# Nanobody substitutions against a bacterial phosphotyrosine phosphatase

The target is a bacterial low molecular weight phosphotyrosine protein phosphatase.

Target sequence: MNILFICSRNQWRSPTAEQIWRNHATWSVSSAGTSRNAKRRVTAEHIRWADIIFVMEQKHKSRLIADFTRLLDYKPIHVLEIPDEYQYMDPELILILKESVPDIVTLTI

Starting nanobody, numbered sequentially rather than by an antibody scheme: QLQLVESGGGLVQAGGSMRLSCAASRNIVDFTVGWHRQAPGKQRELVAKIIDDRTYYADSVKGRFTISRDNTKNTVYLQMNSLKVEDTAVYYCAALGSGGNNPYWGQGTQVTVSS

Computed backbone of the complex, before any changes:
Amino acid sequence: MNILFICSRNQWRSPTAEQIWRNHATWSVSSAGTSRNAKRRVTAEHIRWADIIFVMEQKHKSRLIADFTRLLDYKPIHVLEIPDEYQYMDPELILILKESVPDIVTLTI
Amino acid sequence: QLQLVESGGGLVQAGGSMRLSCAASRNIVDFTVGWHRQAPGKQRELVAKIIDDRTYYADSVKGRFTISRDNTKNTVYLQMNSLKVEDTAVYYCAALGSGGNNPYWGQGTQVTVSS
């Protein structure tokens, strides 16, 4: 199961999600950003690779749809509604991600 | 919004049977509906799910539990047979729409299996 996490700059929220599940037994995880200034900018390769996409906010979903329209056909995109208020590996952010992401993955596959 | 209400839990002896119901406040035909459970001190786990006519079961309940859906009543059921003490948990109904938002959750219903 290939899981892609998206935020704006790929500095705090999406890299935290990637780190939490980096060594997961059955998930392959990656992260990227929608901003042109992102640490790792999202590409068509990321979109093709992903089985499930998690975005932190609705604006990220809207940006992906605008940039990758047909590549997103039949590809699950979930909006976690996690605001840009957390630094990397913030304990509260880790809790939020662990409380929601696994349940969504198991319901989706 | 969608509200989910679980019912049917309670105390049962090992080897017994119980049926849980998950009533939805509106039509859920296009939703993936799952039953999850959480035992004390354990992580919540998917037990069974249904999408359209397809079902999935965790290995620990396969052959003993059956998930079913009645779309005319907006209700999903979990029939639990040959219950074991390790099936003791709070059982939660979850529904995930095709739009990719977070799941809707019920409040949960306690199932206690005594030996």
């Amino acid at each position: 199961m290939n899981i892609l996490f998206i935020c704006s700059r790929n500095q705090w929220r999406s890299p935290t999600a990637e780190q939490i599940w980096r060594n997961h037994a059955t998930w392959s995880v990656s992260s990227a950003g929608t901003s042109r200034n992102a640490k790792r900018r999202v590409t068509a390769e990321h979109i093709r690779w992903a089985d499930i996409i998690f975005v932190m906010e609705q604006k990220h979903k809207s940006r992906l749809i605008a940039d990758f329209t047909r590549l997103l056909d039949y590809k699950p995109i979930h909006v976690l509604e996690i605001p840009d208020e957390y630094q990397y590996m913030d304990p509260e952010l880790i809790l939020i991600l662990k409380e929601s992401v696994p349940d969504i993955v198991t319901l989706t596959i | 919004q969608l509200q989910l209400v679980e019912s049917g839990g309670g105390l049962v002896q090992a080897g017994g049977s119980m049926r849980l119901s998950c009533a939805a406040s509106r039509n859920i035909v296009d939703f993936t509906v799952g039953w999850h459970r959480q035992a004390p001190g354990k992580q919540r786990e998917l037990v069974a799910k249904i999408i359209d006519d397809r079902t999935y079961y965790a290995d620990s309940v396969k052959g003993r539990f059956t998930i079913s859906r009645d779309n005319t009543k907006n209700t999903v059921y979990l029939q639990m047979n040959s219950l074991k003490v390790e099936d003791t948990a709070v059982y939660y109904c979850a529904a995930l729409g095709s739009g990719g938002n977070n799941p809707y959750w019920g409040q949960g219903t306690q199932v206690t299996v005594s030996s």

All structures and binding outcomes described here are computed predictions, not measurements.

1. T32I replaces a small polar side chain in the binder's CDR1 with a larger hydrophobic one. The starting design has no reliably modelled position on the target, so T32 has no assignable partners. For T32I, predicted binding to the target is lower. The variant's placement is also uncertain, and contacts cannot explain the loss. The starting sequence remains the working design.

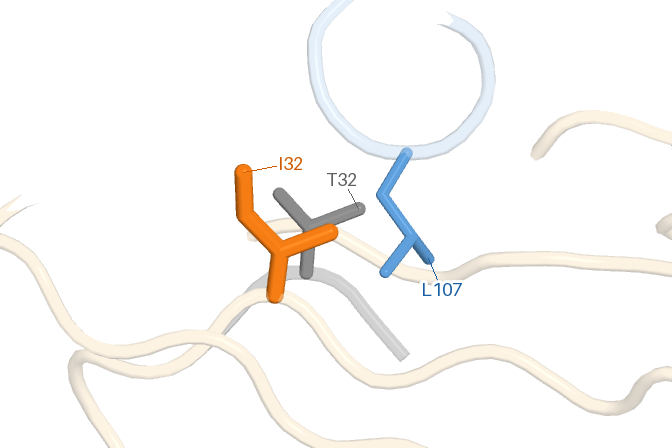
T32I is shown near target L107, with the old side chain in gray, the new one in orange and the target in blue. Dashes in these pictures mark polar contacts in a single prediction; some don't hold up in repeat predictions, and the text doesn't count them.

2. G34Y+K49E adds an aromatic ring to CDR1 and reverses a charge in CDR2, at positions with no established contacts. The pair is predicted to weaken binding to the target. No dependable arrangement of the complex emerges, and the effects of bulk and charge cannot be separated. Neither substitution is kept.

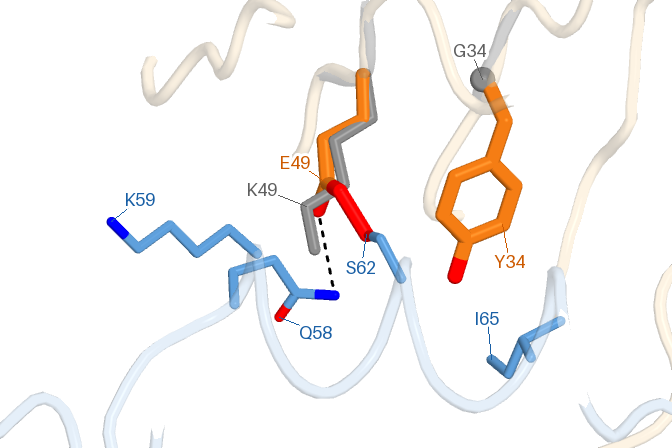
G34Y+K49E is shown with target Q58, K59, S62 and I65, with the old binder laid onto the new pose.

3. G34W+N102V places tryptophan in CDR1 and exchanges a CDR3 amide for a branched hydrocarbon. The partners of both original residues are unknown. Variant G34W+N102V is predicted to be affinity-lowering. Its orientation on the target is unresolved, leaving no structural explanation, and the working design stays as it is.

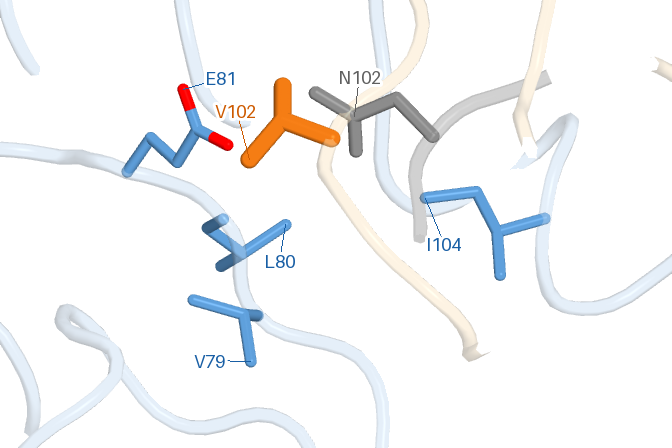
N102V is shown with target V79, L80, E81 and I104.

4. K49M removes the positive charge from the CDR2 lysine, whose contacts are undefined, while retaining a long, flexible chain. For K49M, modelled binding is lower, and the substitution is dropped. Both variants lacking this lysine fare worse, which suggests that its amine may be useful, but neither is placed firmly enough to show why.

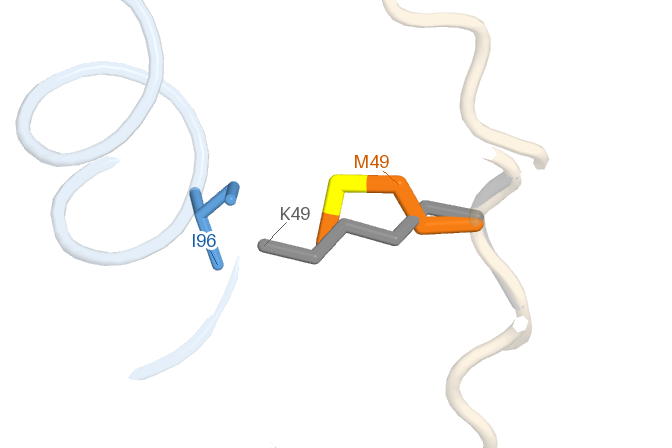
K49M is shown with target I96, with the old binder laid onto the new pose.

5. G34W+P103E combines the CDR1 tryptophan with an acidic residue in place of a CDR3 proline. Neither original residue has a known partner. The combination weakens predicted binding and is set aside. The complex again lacks a trustworthy geometry. Every variant so far with a large residue at binder position 34 loses ground, although each also carries a second substitution.

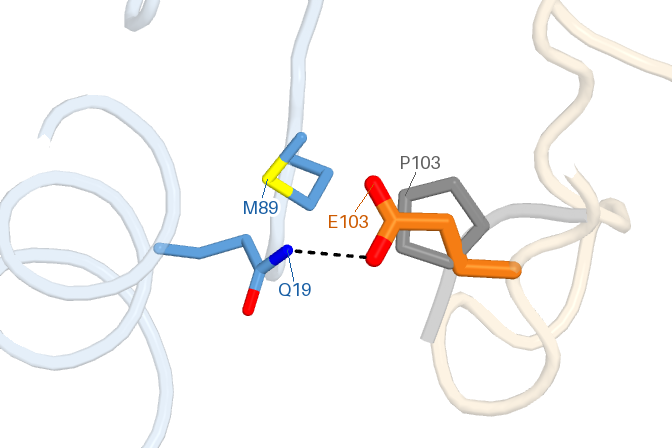
P103E is shown with target Q19 and M89, with the old binder laid onto the new pose.

6. T32I+P103V puts branched hydrophobic side chains in CDR1 and CDR3, replacing residues with no assigned contacts. Variant T32I+P103V is predicted to be affinity-enhancing and becomes the working design. The binder now settles against a target helix: its I32 rests on target L107 and T108, and its V103 on target D103, I104 and L107. Burial of the helix's exposed isoleucine and leucine is a likely source of the gain. Since T32I alone is unfavorable, P103V makes the difference in this background, though whether the valine needs I32 is untested.

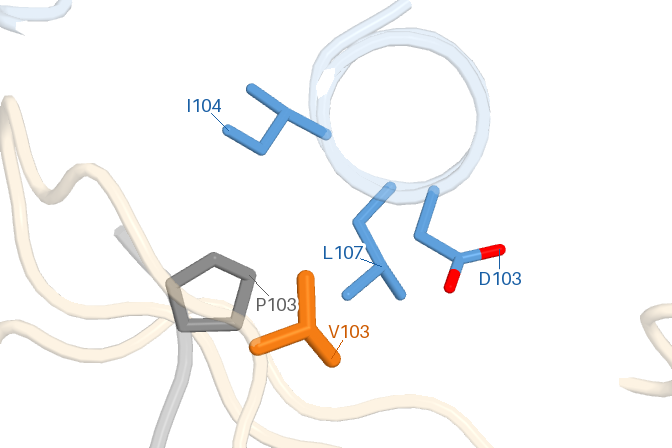
P103V is shown with target D103, I104 and L107.

7. N101S shortens a polar CDR3 residue that lies against target L80. The substitution leaves predicted binding essentially unchanged. Serine forms a hydrogen bond to the backbone of target V79 and contacts target L80 and E81. The new bond may only repay the cost of taking its polar groups away from water. The working design keeps N101.

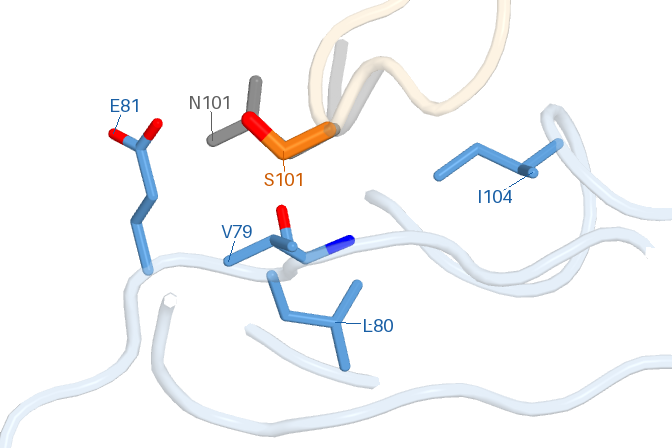
N101S is shown with target V79, L80, E81 and I104.

8. G97V+G100Q gives side chains to two CDR3 glycines. G97 has no persistent target contact, while the backbone of G100 hydrogen-bonds to target H78. Variant G97V+G100Q is predicted to be strongly affinity-lowering and is discarded. The binder no longer has a well-defined position. Glycine allows close approaches and backbone angles that other residues resist, so the loop may lose the shape that reaches H78, but either substitution could be responsible.

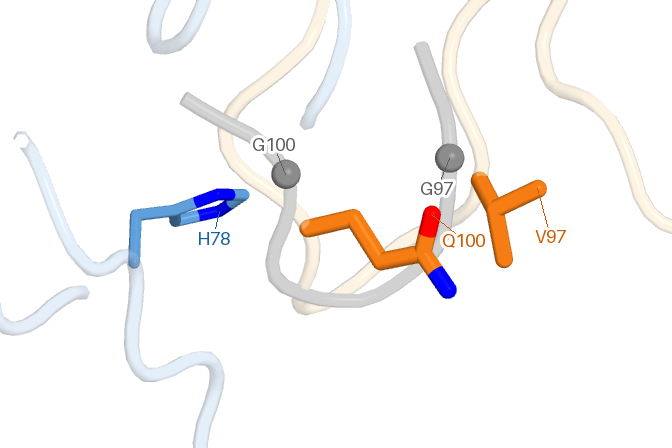
G97V+G100Q is shown with target H78.

9. G34M+N101M introduces methionine at a CDR1 position that grazes target L107 and at the CDR3 position resting on target L80. For this pair, computed binding is far lower, and neither substitution is retained. The placement of the binder becomes uncertain. Crowding at either site is plausible, and the result fits the earlier losses with bulky residues at position 34 without isolating that position.

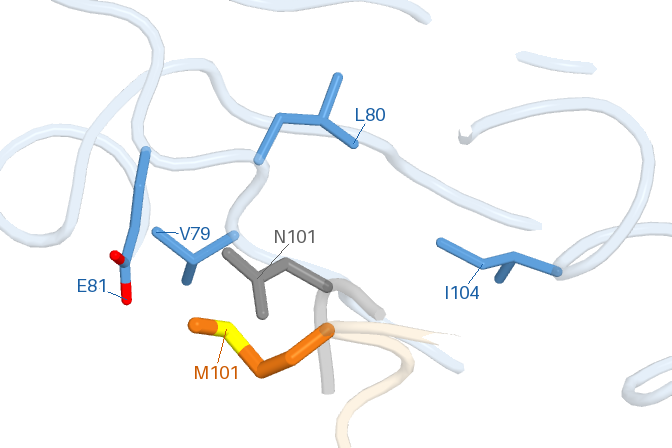
N101M is shown with target V79, L80, E81 and I104, with the variant laid onto the earlier design's pose.

10. G97N+V103F adds an amide at a CDR3 position with no lasting contact and enlarges the valine that sits on target D103, I104 and L107. The pair is expected to weaken binding, so the working design is unchanged. The variant has no reliable docking geometry. Phenylalanine preserves hydrophobicity but may be too large for the space that valine fills, although an effect of N97 on the loop cannot be excluded.

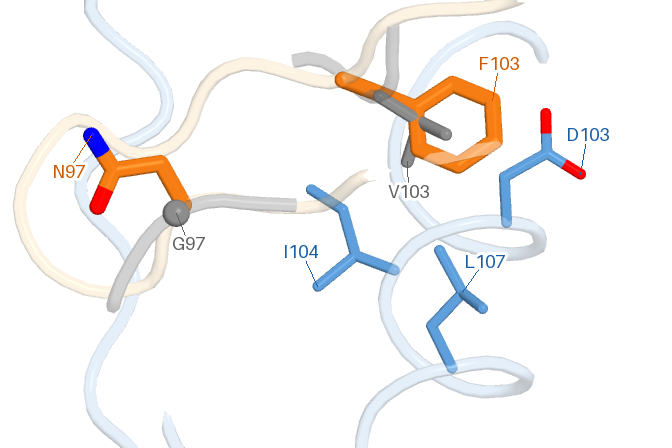
G97N+V103F is shown with target D103, I104 and L107, with the variant laid onto the earlier design's pose.

11. G97K places a long, positively charged side chain at the same CDR3 glycine, which has no regular partner on the target. Variant G97K is modelled as affinity-enhancing and is carried forward. The lysine makes no sustained contact either, but nearby binder G99 gains a backbone-to-backbone hydrogen bond with V79 in a target strand. The benefit is probably indirect, through a loop conformation that better meets this strand. Position 97 evidently need not be glycine, which shifts suspicion toward G100Q and V103F in trials 8 and 10 without clearing valine or asparagine at 97.

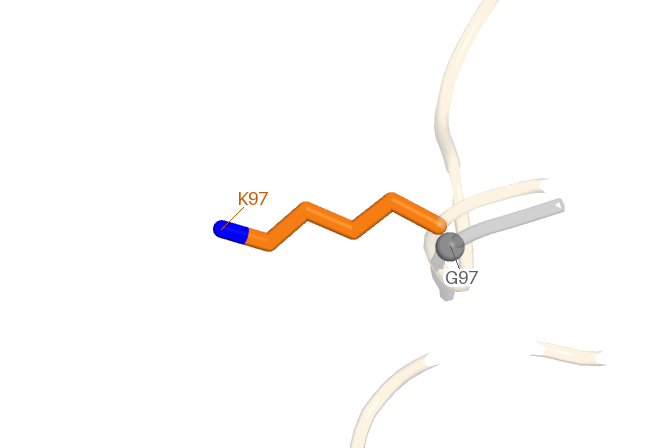
G97K is shown with no target residue close enough to be drawn.

12. Y56K+N101P changes a CDR2 tyrosine with no stable target contact and the CDR3 asparagine, which now both rests on target L80 and hydrogen-bonds to its backbone. For Y56K+N101P, predicted binding is higher, and both substitutions enter the working design. P101 gives up the hydrogen bond and fits against target L80 and E81, while K56 only brushes target I109. Binder L96 also gains contact with target H78. Proline may hold CDR3 in a suitable shape while offering a compact nonpolar surface, but its share of the gain cannot be separated from that of K56.

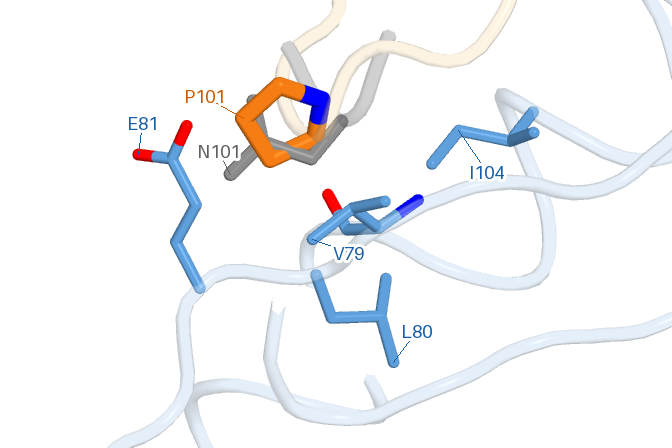
N101P is shown with target V79, L80, E81 and I104.

13. D52G removes an acidic CDR2 side chain that does not consistently touch the target. It leaves computed binding about the same. Glycine makes no lasting contact either, as fits a position outside the interface. The working design retains D52.

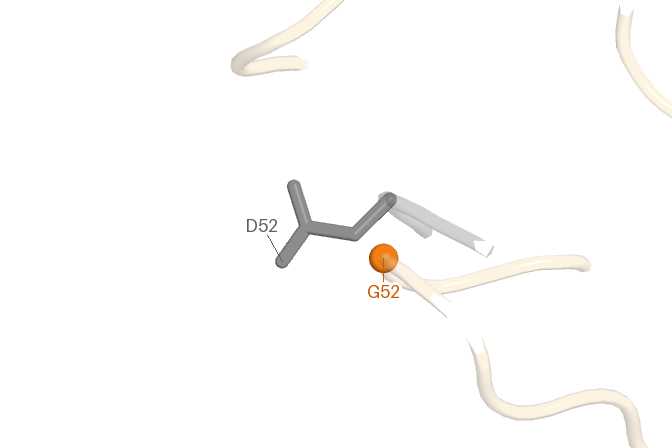
D52G is shown with no target residue near enough to appear.

14. N102R replaces a CDR3 asparagine that has no persistent partner with a longer, positively charged residue. Variant N102R is predicted to be affinity-enhancing and is adopted. Arginine makes only glancing contact with target E81 and I104, and binder K49 loses a hydrogen bond to the backbone of target T106. Attraction to the acidic E81 could contribute, since charges interact without tight packing, but the contacts alone do not explain the gain.

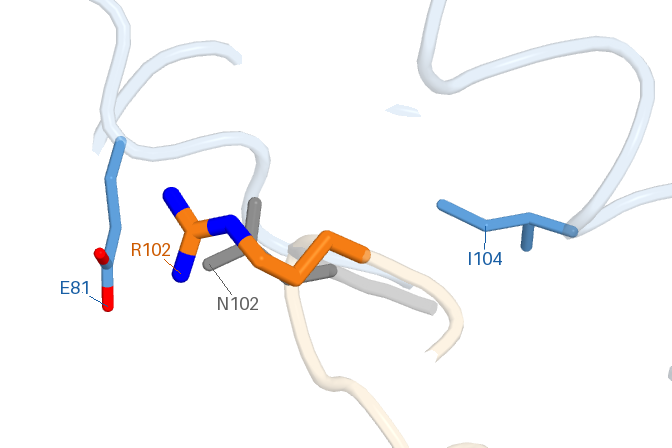
N102R is shown with target E81 and I104.

15. A94F+V103K enlarges a CDR3 alanine that lightly touches target L107 and puts a charge in place of the valine lying on target D103, I104 and L107. For this pair, modelled binding is much lower, and the variant is rejected. The binder loses its defined placement. Lysine would be costly to bury against nonpolar helix residues, and phenylalanine may crowd L107. Either effect, or both, could account for the loss.

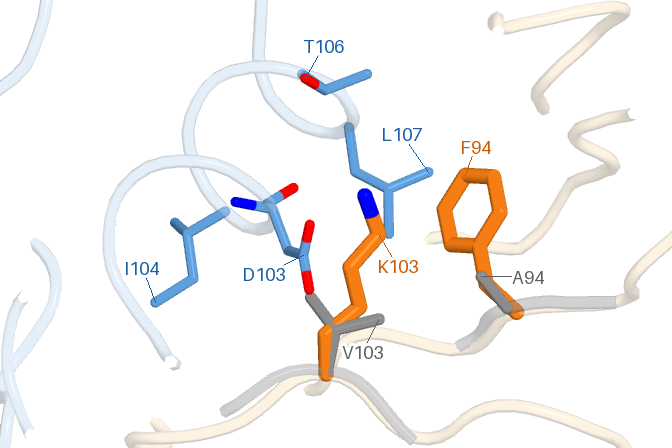
A94F+V103K is shown with target D103, I104, T106 and L107, with the variant laid onto the earlier design's pose.

16. I51Q exchanges a hydrophobic CDR2 residue with no regular target contact for a polar one. The substitution leaves predicted binding roughly unchanged. Glutamine finds no steady partner either, which suggests that this side chain has little part in recognition. It is not carried forward.

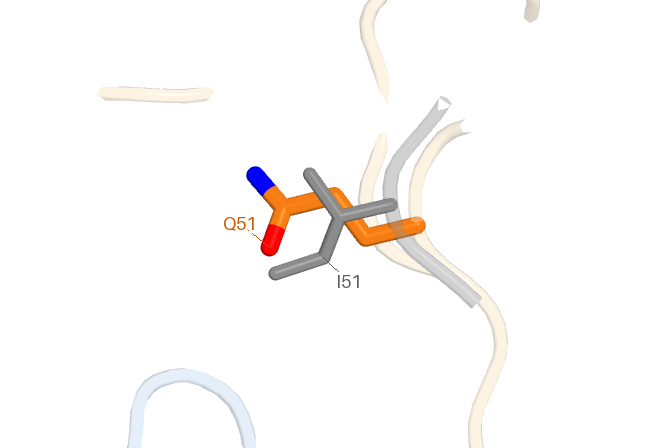
I51Q is shown with no target residue within drawing range.

The best design overall is the working design from trial 14, which carries T32I+Y56K+G97K+N101P+N102R+P103V. Its predicted binding is far better than that of the starting nanobody, and its interface is modelled with confidence.

Final sequence: QLQLVESGGGLVQAGGSMRLSCAASRNIVDFIVGWHRQAPGKQRELVAKIIDDRTKYADSVKGRFTISRDNTKNTVYLQMNSLKVEDTAVYYCAALKSGGPRVYWGQGTQVTVSS

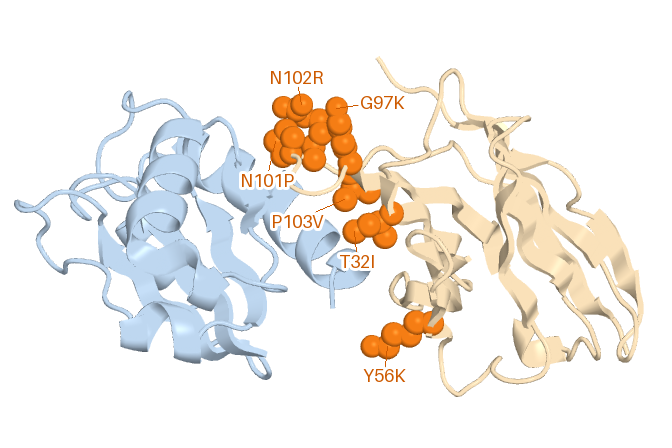
The final complex is shown with the target in pale blue, the binder in pale orange and the side chains that differ from the start as orange spheres.

The predictions favor a binder that covers the target helix around I104 and L107 with medium-sized aliphatic side chains. Target L107 is the center of this patch, surrounded by binder I32, H36, K49, L96 and V103. Valine at binder position 103, in the presence of I32, has the clearest support from the trials. The framework also takes part, although its residues are not varied: binder L46 rests on target T106, and binder W105 both contacts and hydrogen-bonds to target D103. Lysine appears worth keeping at binder position 49, where it hydrogen-bonds to the backbone of target L107 and I109.

Along the target strand and loop from H78 to E81, the predictions favor a close fit of the CDR3 backbone. Binder G99 and G100 make backbone hydrogen bonds to target V79 and H78, respectively, while binder L96 lies against H78. A compact residue suits binder position 101 beside target L80: serine and asparagine perform alike, and proline is favored when introduced with K56. Lysine at 97 and arginine at 102 each improve predicted binding despite little or no direct contact, whereas the substitutions tried at binder positions 51 and 52 make little difference.

The predictions disfavor variants with bulky residues at binder positions 34 or 94, glutamine at 100, methionine at 101, or a charged or aromatic residue at 103. These cautions all come from paired substitutions, so each marks a likely risk rather than an isolated cause.